A patch that mixes exposed nonpolar side chains with charged ones poses a chemical problem: a binder must cover the greasy surface without stranding a charge away from water. Our target, a DUF6451 domain-containing protein from Eumetazoa, offers such a patch, and our binder is a 76-residue minibinder with two helices. Every structure and effect on binding here comes from computation, not experiment.

Target sequence: MLHTIWKSKQYSLRTKIRLYNSNVKSVLLYGSECWRVVESDMQKINAFHNGCLRRICRIFWPGRISNEDLYKNTNCRNVVLEIKQRRLQWLGHVLRMDQNCIPKVALRWTPPGKRKQGRPNTTWRRTVTSELKTANLTWGEAQHAAQDRTRWKQIVAALCSSRNEED

Starting binder: SKSPFTQFLDEELRAQRAYHREYMKIYRRQERERAKGMSPAVEKEIEEEFERLDEIFERVLAELVARFRKIMAAHQ

Here is the predicted structure of the unmutated complex.
């Protein structure tokens, strides 16, 4: 930061957004596909991301804009949907693997917890099962669908639509 | 409810709100000085205040990345 790149005078908005995405957002979202993420944490991650974008763009009251306009101006998207997409894309990879090769590291990150019954695998799997349920897919059906990469991408795109998640 | 990850997010959101409050103090001063016909010297001083705030934000982001990596490593 060692970087002077964040000075607004010398670099384009597009360049500043690219540097944020590569240096901050990518680190924050690293491994996010395996996280147990409760709704309140998702809202906090989204608020943090939007705050960073507004700061880079110097958008504050009274010049405040909606999140939708912010995303249009920065060519970004709702980070909650991006995390969900990463999780479901990774799930497709896991479901195509040999059942004895599921990476334990990818399934185990959770916040430190007290309960052994709430082990990372179980919590993550519940989150994913709930997400698949909105498309009327069981684990078995998802496993079958995941073998067709094109069909899986279509399912993920449908599940990451913001229209139905708002309700 | 107060996992290290949740605590980390709460701390970073609090820092963002503090940054916003400091930004608004500088912004309001700038608007008042514009209404008076801001001199070049005052304009430079205000720009320097914004630059100092930007440097603080950059430092906070670097610390955030380092802390997050430490939280993730503790779960290996």
């Amino acid at each position: 930061m060692l970087h002077t790149i964040w000075k607004s005078k010398q670099y384009s908005l597009r360049t500043k957004i690219r540097l944020y995405n590569s240096n901050v957002k990518s680190v924050l979202l690293y491994g996010s596909e395996c996280w147990r993420v409760v709704e309140s944490d998702m809202q906090k991650i989204n608020a943090f991301h939007n705050g960073c974008l507004r700061r880079i763009c110097r958008i504050f009251w009274p010049g405040r804009i909606s999140n939708e306009d912010l995303y249009k101006n920065t060519n970004c998207r709702n980070v909650v949907l991006e995390i969900k997409q990463r999780r479901l894309q990774w799930l497709g990879h896991v479901l195509r693997m040999d059942q004895n090769c599921i990476p334990k590291v990818a399934l185990r990150w959770t916040p430190p917890g007290k309960r052994k019954q709430g082990r990372p695998n179980t919590t993550w799997r519940r989150t994913v099962t709930s997400e698949l349920k909105t498309a009327n897919l069981t684990w078995g059906e998802a496993q079958h669908a995941a073998q067709d990469r094109t069909r899986w991408k279509q399912i993920v795109a449908a599940l990451c639509s913001s229209r139905n998640e708002e309700d | 409810s107060k996992s290290p990850f949740t605590q980390f997010l709460d701390e970073e959101l609090r820092a963002q709100r503090a940054y916003h409050r400091e930004y608004m103090k500088i912004y309001r001063r700038q608007e008042r000085e514009r209404a008076k016909g801001m001199s070049p010297a005052v304009e430079k001083e205000i720009e320097e205040e914004f630059e100092r705030l930007d440097e603080i934000f950059e430092r906070v982001l670097a610390e955030l990345v380092a802390r997050f990596r430490k939280i993730m490593a503790a779960h290996q």

Each candidate mutates the binder and is compared with the working design, the best so far.

## Candidate 1: R59F

Problem: Would R59F bind better or worse than the working design?

Solution: Neither; the prediction is about the same, so R59 stays. Neither arginine nor phenylalanine at this helix 2 position touches the target steadily, so the new ring presumably has nothing to cover.

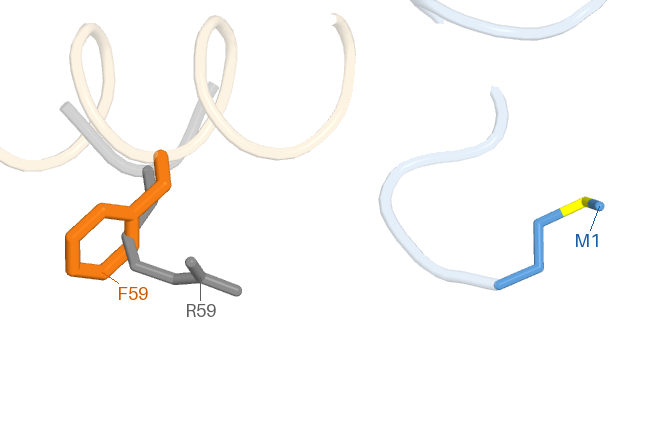
R59F near target M1, with the old side chain gray, the new one orange and target residues blue. In every panel, a dashed line is a polar contact in that particular model; the text counts only contacts that most of the models share.

## Candidate 2: F5K

Problem: Would F5K strengthen the binder's grip?

Solution: No, the predicted grip weakens. F5, early in helix 1, rests against target W35, D41 and I45, while the lysine variant has no reliable modelled placement. Even with an aspartate nearby, a charge probably suits this largely greasy spot poorly.

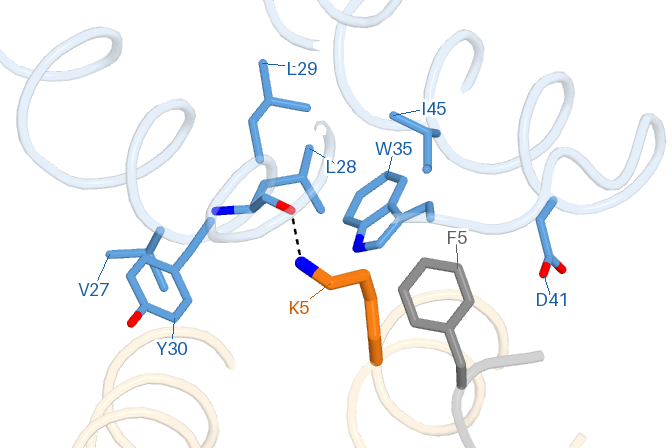
F5K with target L28, W35, D41 and I45.

## Candidate 3: L13V+Q16I

Problem: Does L13V+Q16I make a weaker binder?

Solution: Yes, weaker by prediction, with an uncertain binding position. In helix 1, L13 lies against target K44, A47 and F48, and Q16 hydrogen-bonds to that F48's backbone. Valine is shorter and isoleucine cannot form the bond, so either mutation could be responsible.

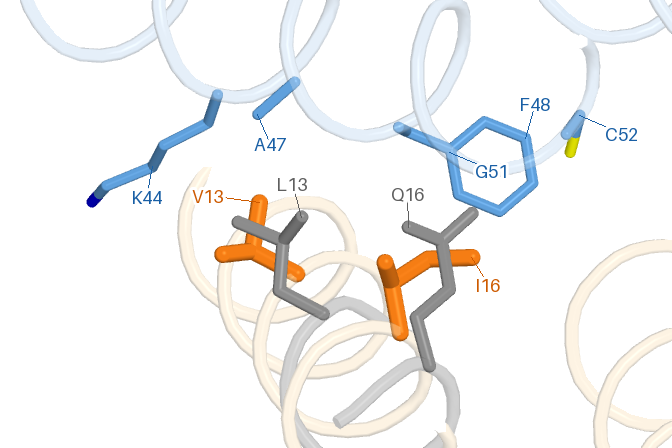
L13V+Q16I with target K44, A47, F48 and G51.

## Candidate 4: H75F

Problem: After H75F, does the binder hold on more or less avidly?

Solution: Less avidly, the model suggests. H75, at the end of helix 2, only grazes target W109, P111 and P112, and the variant cannot be placed confidently. Such faint contacts do not explain the loss.

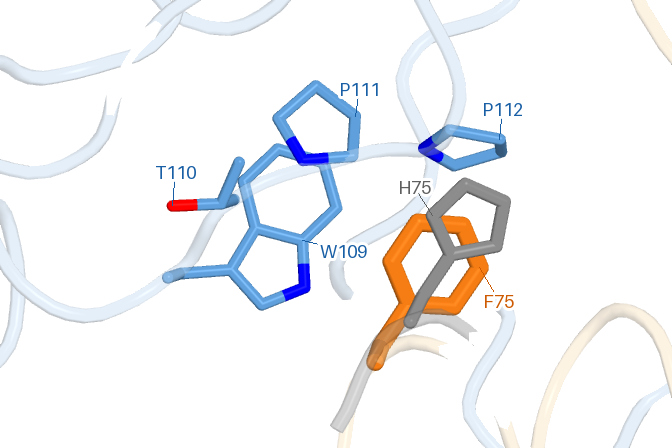
H75F with target W109, P111 and P112.

## Candidate 5: F68L

Problem: If we can only afford improvements, does F68L qualify?

Solution: It qualifies; predicted binding goes up, and this becomes the working design. In helix 2, F68 touches target V27, L28 and W35; leucine keeps V27 and L28. The binder shifts, bringing its F5 onto target L28 and its F5 and L9 off target D41. The smaller side chain may let the helices settle more comfortably.

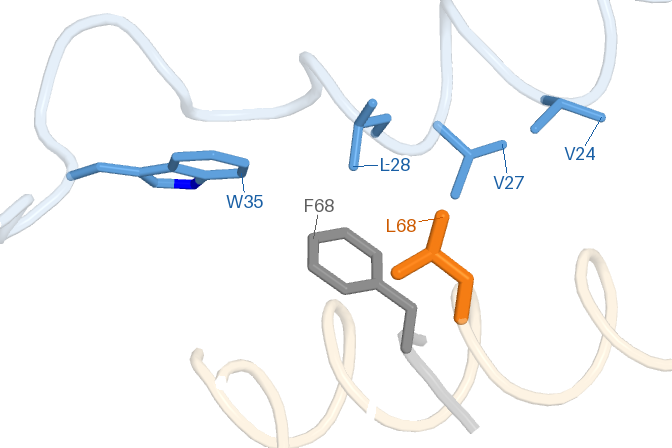
F68L with target V27, L28 and W35.

## Candidate 6: L13F+E58I

Problem: What should we expect from L13F+E58I?

Solution: Binding is likely impaired, and the modelled placement is unreliable. Phenylalanine adds bulk where L13 meets target K44, A47 and F48. Isoleucine removes a helix 2 charge, though E58 has no steady partner in the working design. We cannot apportion the loss between them.

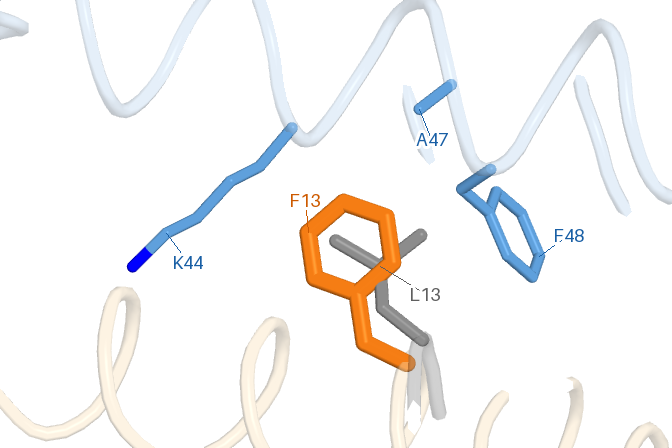
L13F, one of the two mutations, with target K44, A47 and F48.

## Candidate 7: E12Y+L13F

Problem: Would E12Y+L13F bind better or worse than the working design?

Solution: Far better, by prediction, and both mutations carry forward. Tyrosine replaces glutamate against target F48, plausibly a better match of ring to ring. F13 keeps target K44 and A47 but leaves F48, which binder F8 now reaches as the binder shifts. Binder Y19 and Y23 gain hydrogen bonds to target R55 and the W61 backbone, respectively, while binder Q16 loses its bond. The credit belongs to the pair.

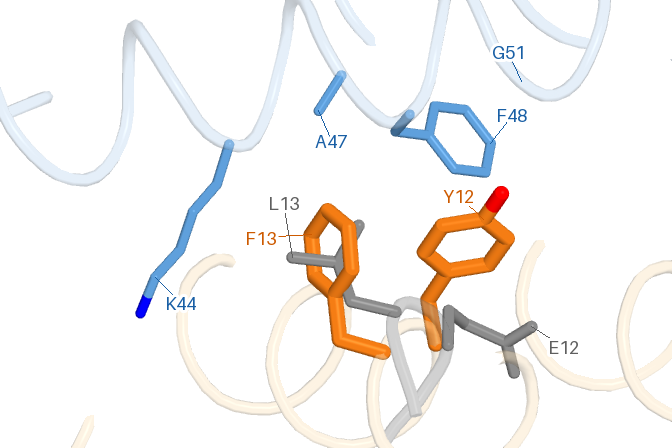
E12Y+L13F with target K44, A47 and F48.

## Candidate 8: R59P

Problem: Would R59P tighten the grip?

Solution: No, the predicted grip is far weaker, with no dependable placement. R59 has no steady target contact and earlier tolerates phenylalanine, so the likely trouble is the backbone: proline lacks the amide hydrogen that helix 2 needs.

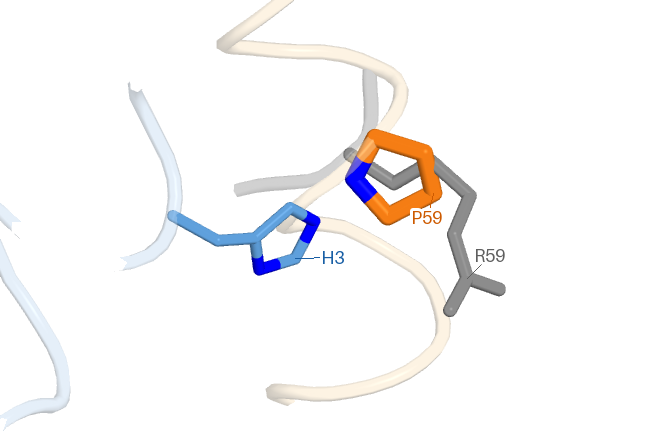
R59P laid onto the working design's pose, near target H3.

## Candidate 9: F8L

Problem: Might F8L make a weaker binder?

Solution: Yes, a far weaker one in the model. F8, in helix 1, sits against target F48, and the leucine variant finds no convincing position. Leucine is still greasy, but probably lacks the ring's reach and flat face.

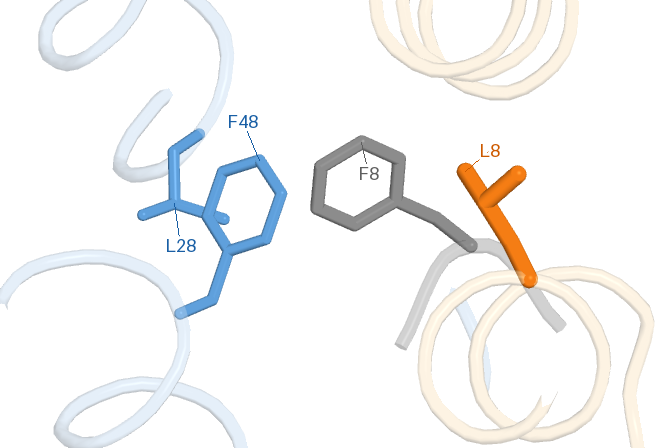
F8L with target L28 and F48.

## Candidate 10: F8Y

Problem: After F8Y, is binding more or less avid?

Solution: Much less avid, the computation suggests, again without a reliable placement. Tyrosine keeps the ring that meets target F48 but adds a hydroxyl, which may be crowded or lack a partner. Together with F8L, this suggests a close fit for phenylalanine.

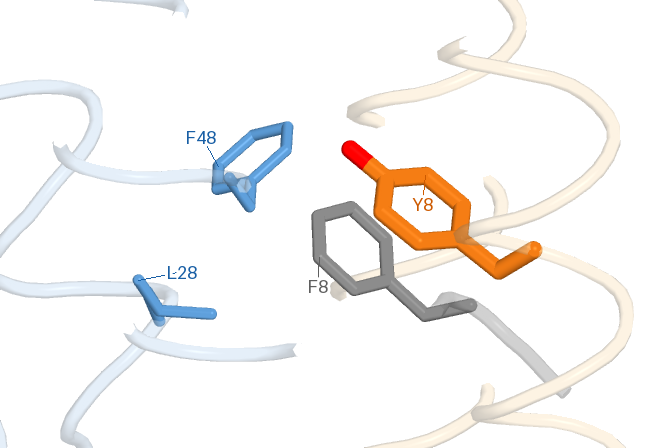
F8Y with target L28 and F48.

## Candidate 11: F5M

Problem: With a budget only for improvements, does F5M qualify?

Solution: It does; predicted binding rises, and M5 joins the working design. F5 touches target L28, W35 and I45; methionine trades W35 for G31. Binder F8 gains target L28, and binder V65 and M72 gain target V27. A flexible chain, uncharged unlike lysine, may fit this hollow better than a rigid ring.

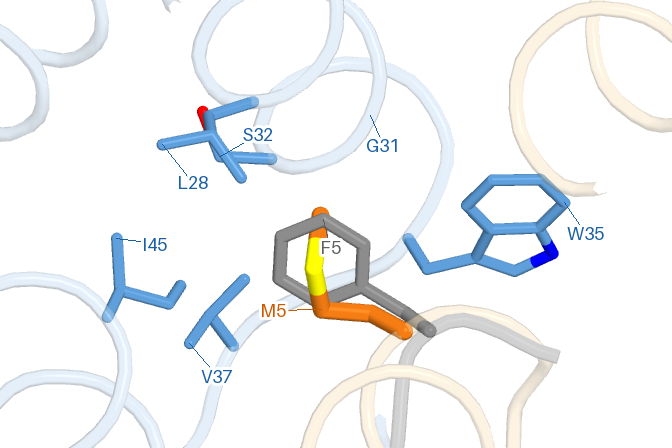
F5M with target L28, G31, W35 and I45.

## Candidate 12: E55Q

Problem: What outcome should we expect for E55Q?

Solution: Likely comparable binding, so E55 stays. This helix 2 glutamate only brushes target K7, and glutamine makes no steady contact. Binder E51 and E58 gain salt bridges to that lysine, perhaps offsetting the removed charge.

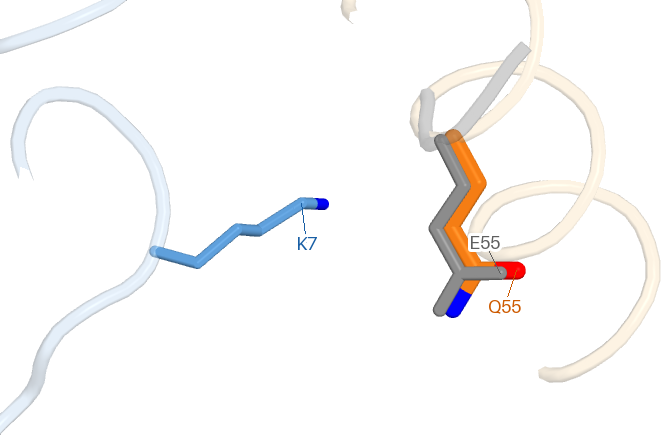
E55Q with target K7.

## Candidate 13: F13L+L68F

Problem: Would F13L+L68F bind better or worse than the working design?

Solution: Far worse, by prediction, and the binder's position becomes uncertain. Both mutations restore starting residues, shrinking F13 against target K44 and A47 and enlarging L68, now against target V27 and W35. The result agrees with the earlier gains but does not separate the two positions.

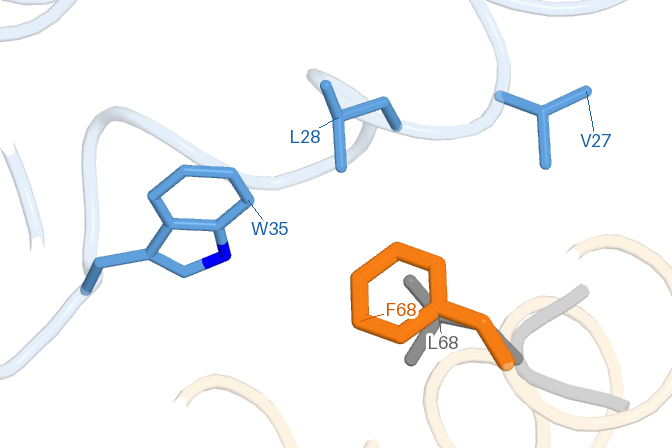
L68F, one of the two mutations, with target V27, L28 and W35.

## Candidate 14: Y19I

Problem: Would Y19I strengthen the hold on the target?

Solution: No, the predicted hold weakens greatly, leaving no trustworthy placement. Y19, in helix 1, both lies against target R55 and hydrogen-bonds to it. Isoleucine offers that arginine neither an aromatic face nor a hydroxyl, which probably explains the loss.

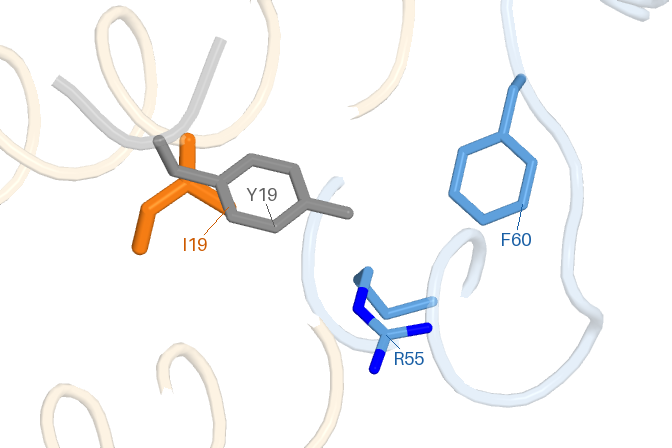
Y19I with target R55 and F60.

## Candidate 15: M5L

Problem: Does M5L give us a weaker binder?

Solution: Not weaker, just equivalent in the model, so M5 stays. Methionine nestles against target L28, G31 and I45, whereas leucine only skims these and their neighbors. A medium-sized nonpolar chain seems sufficient, even with looser contact.

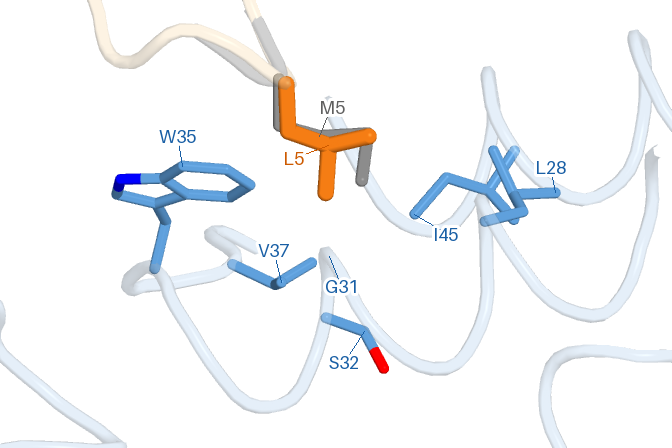
M5L with target L28, G31, W35 and I45.

## Candidate 16: Y27V

Problem: After Y27V, does the binder attach more or less avidly?

Solution: Far less avidly, the model suggests. Binder Y27, in helix 1, covers target loop residues W61 and P62; valine makes no steady contact and is probably too short. At the helix's other end, binder P4 loses target W35, and binder M5 loses target G31 and I45.

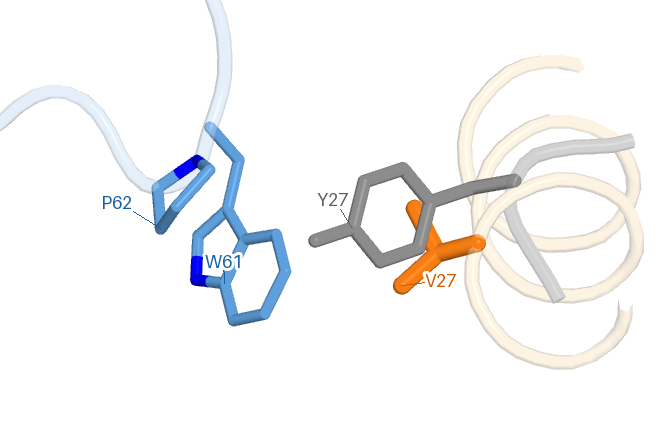
Y27V with target W61 and P62.

## Candidate 17: D54N+E58R

Problem: If only improvements earn a place, does D54N+E58R qualify?

Solution: It does not; predicted binding falls sharply, and the placement is unreliable. In helix 2, D54 forms salt bridges with target R55 and R58, while E58 pairs with target R55 and rests on target W6. Neutralizing one acid and reversing the other's charge probably turns attraction into repulsion, though neither mutation is tested alone.

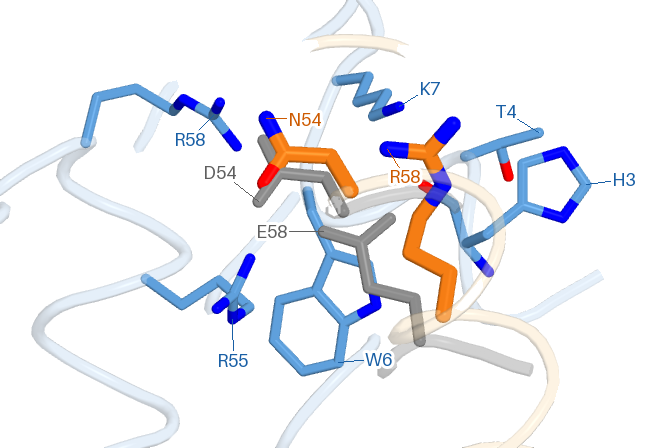
D54N+E58R laid onto the working design's pose, with target W6, R55 and R58.

## What this target wants

The best design is candidate 11, F5M+E12Y+L13F+F68L relative to the start. Its predicted binding is far better, and its modelled interface is confident.

Final binder: SKSPMTQFLDEYFRAQRAYHREYMKIYRRQERERAKGMSPAVEKEIEEEFERLDEIFERVLAELVARLRKIMAAHQ

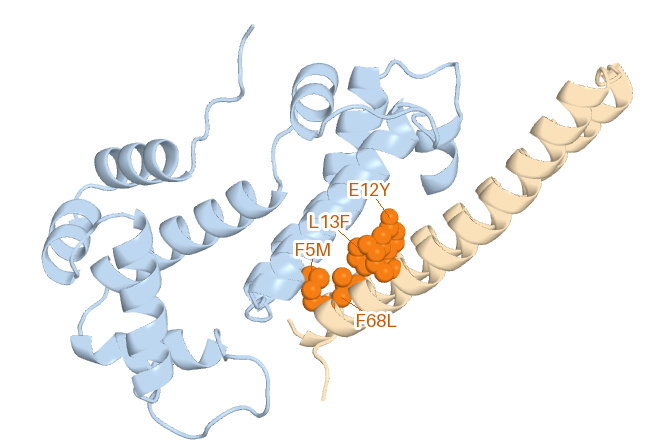
The final complex, with the target pale blue, the binder pale orange and side chains that differ from the start as orange spheres.

Over the target's nonpolar surface, the predictions favor matched shapes: methionine or leucine at binder position 5 near target L28 and I45, phenylalanine at 8 against target L28 and F48, and leucine at 68 by target V27 and W35. They favor binder Y12 and F13 as a pair, covering target F48, K44 and A47.

Around the target's arginines and adjoining loop, they favor tyrosine at binder position 19 against target R55, tyrosine at 27 over target W61 and P62, and acids at 54 and 58, tested only together, facing target R55 and R58.

Binder positions 55 and 59 look more forgiving. The predictions argue against lysine at binder position 5, leucine or tyrosine at 8, small branched side chains at 19 or 27, phenylalanine at 75, proline within helix 2, and trading the acidic pair for neutral and positive side chains.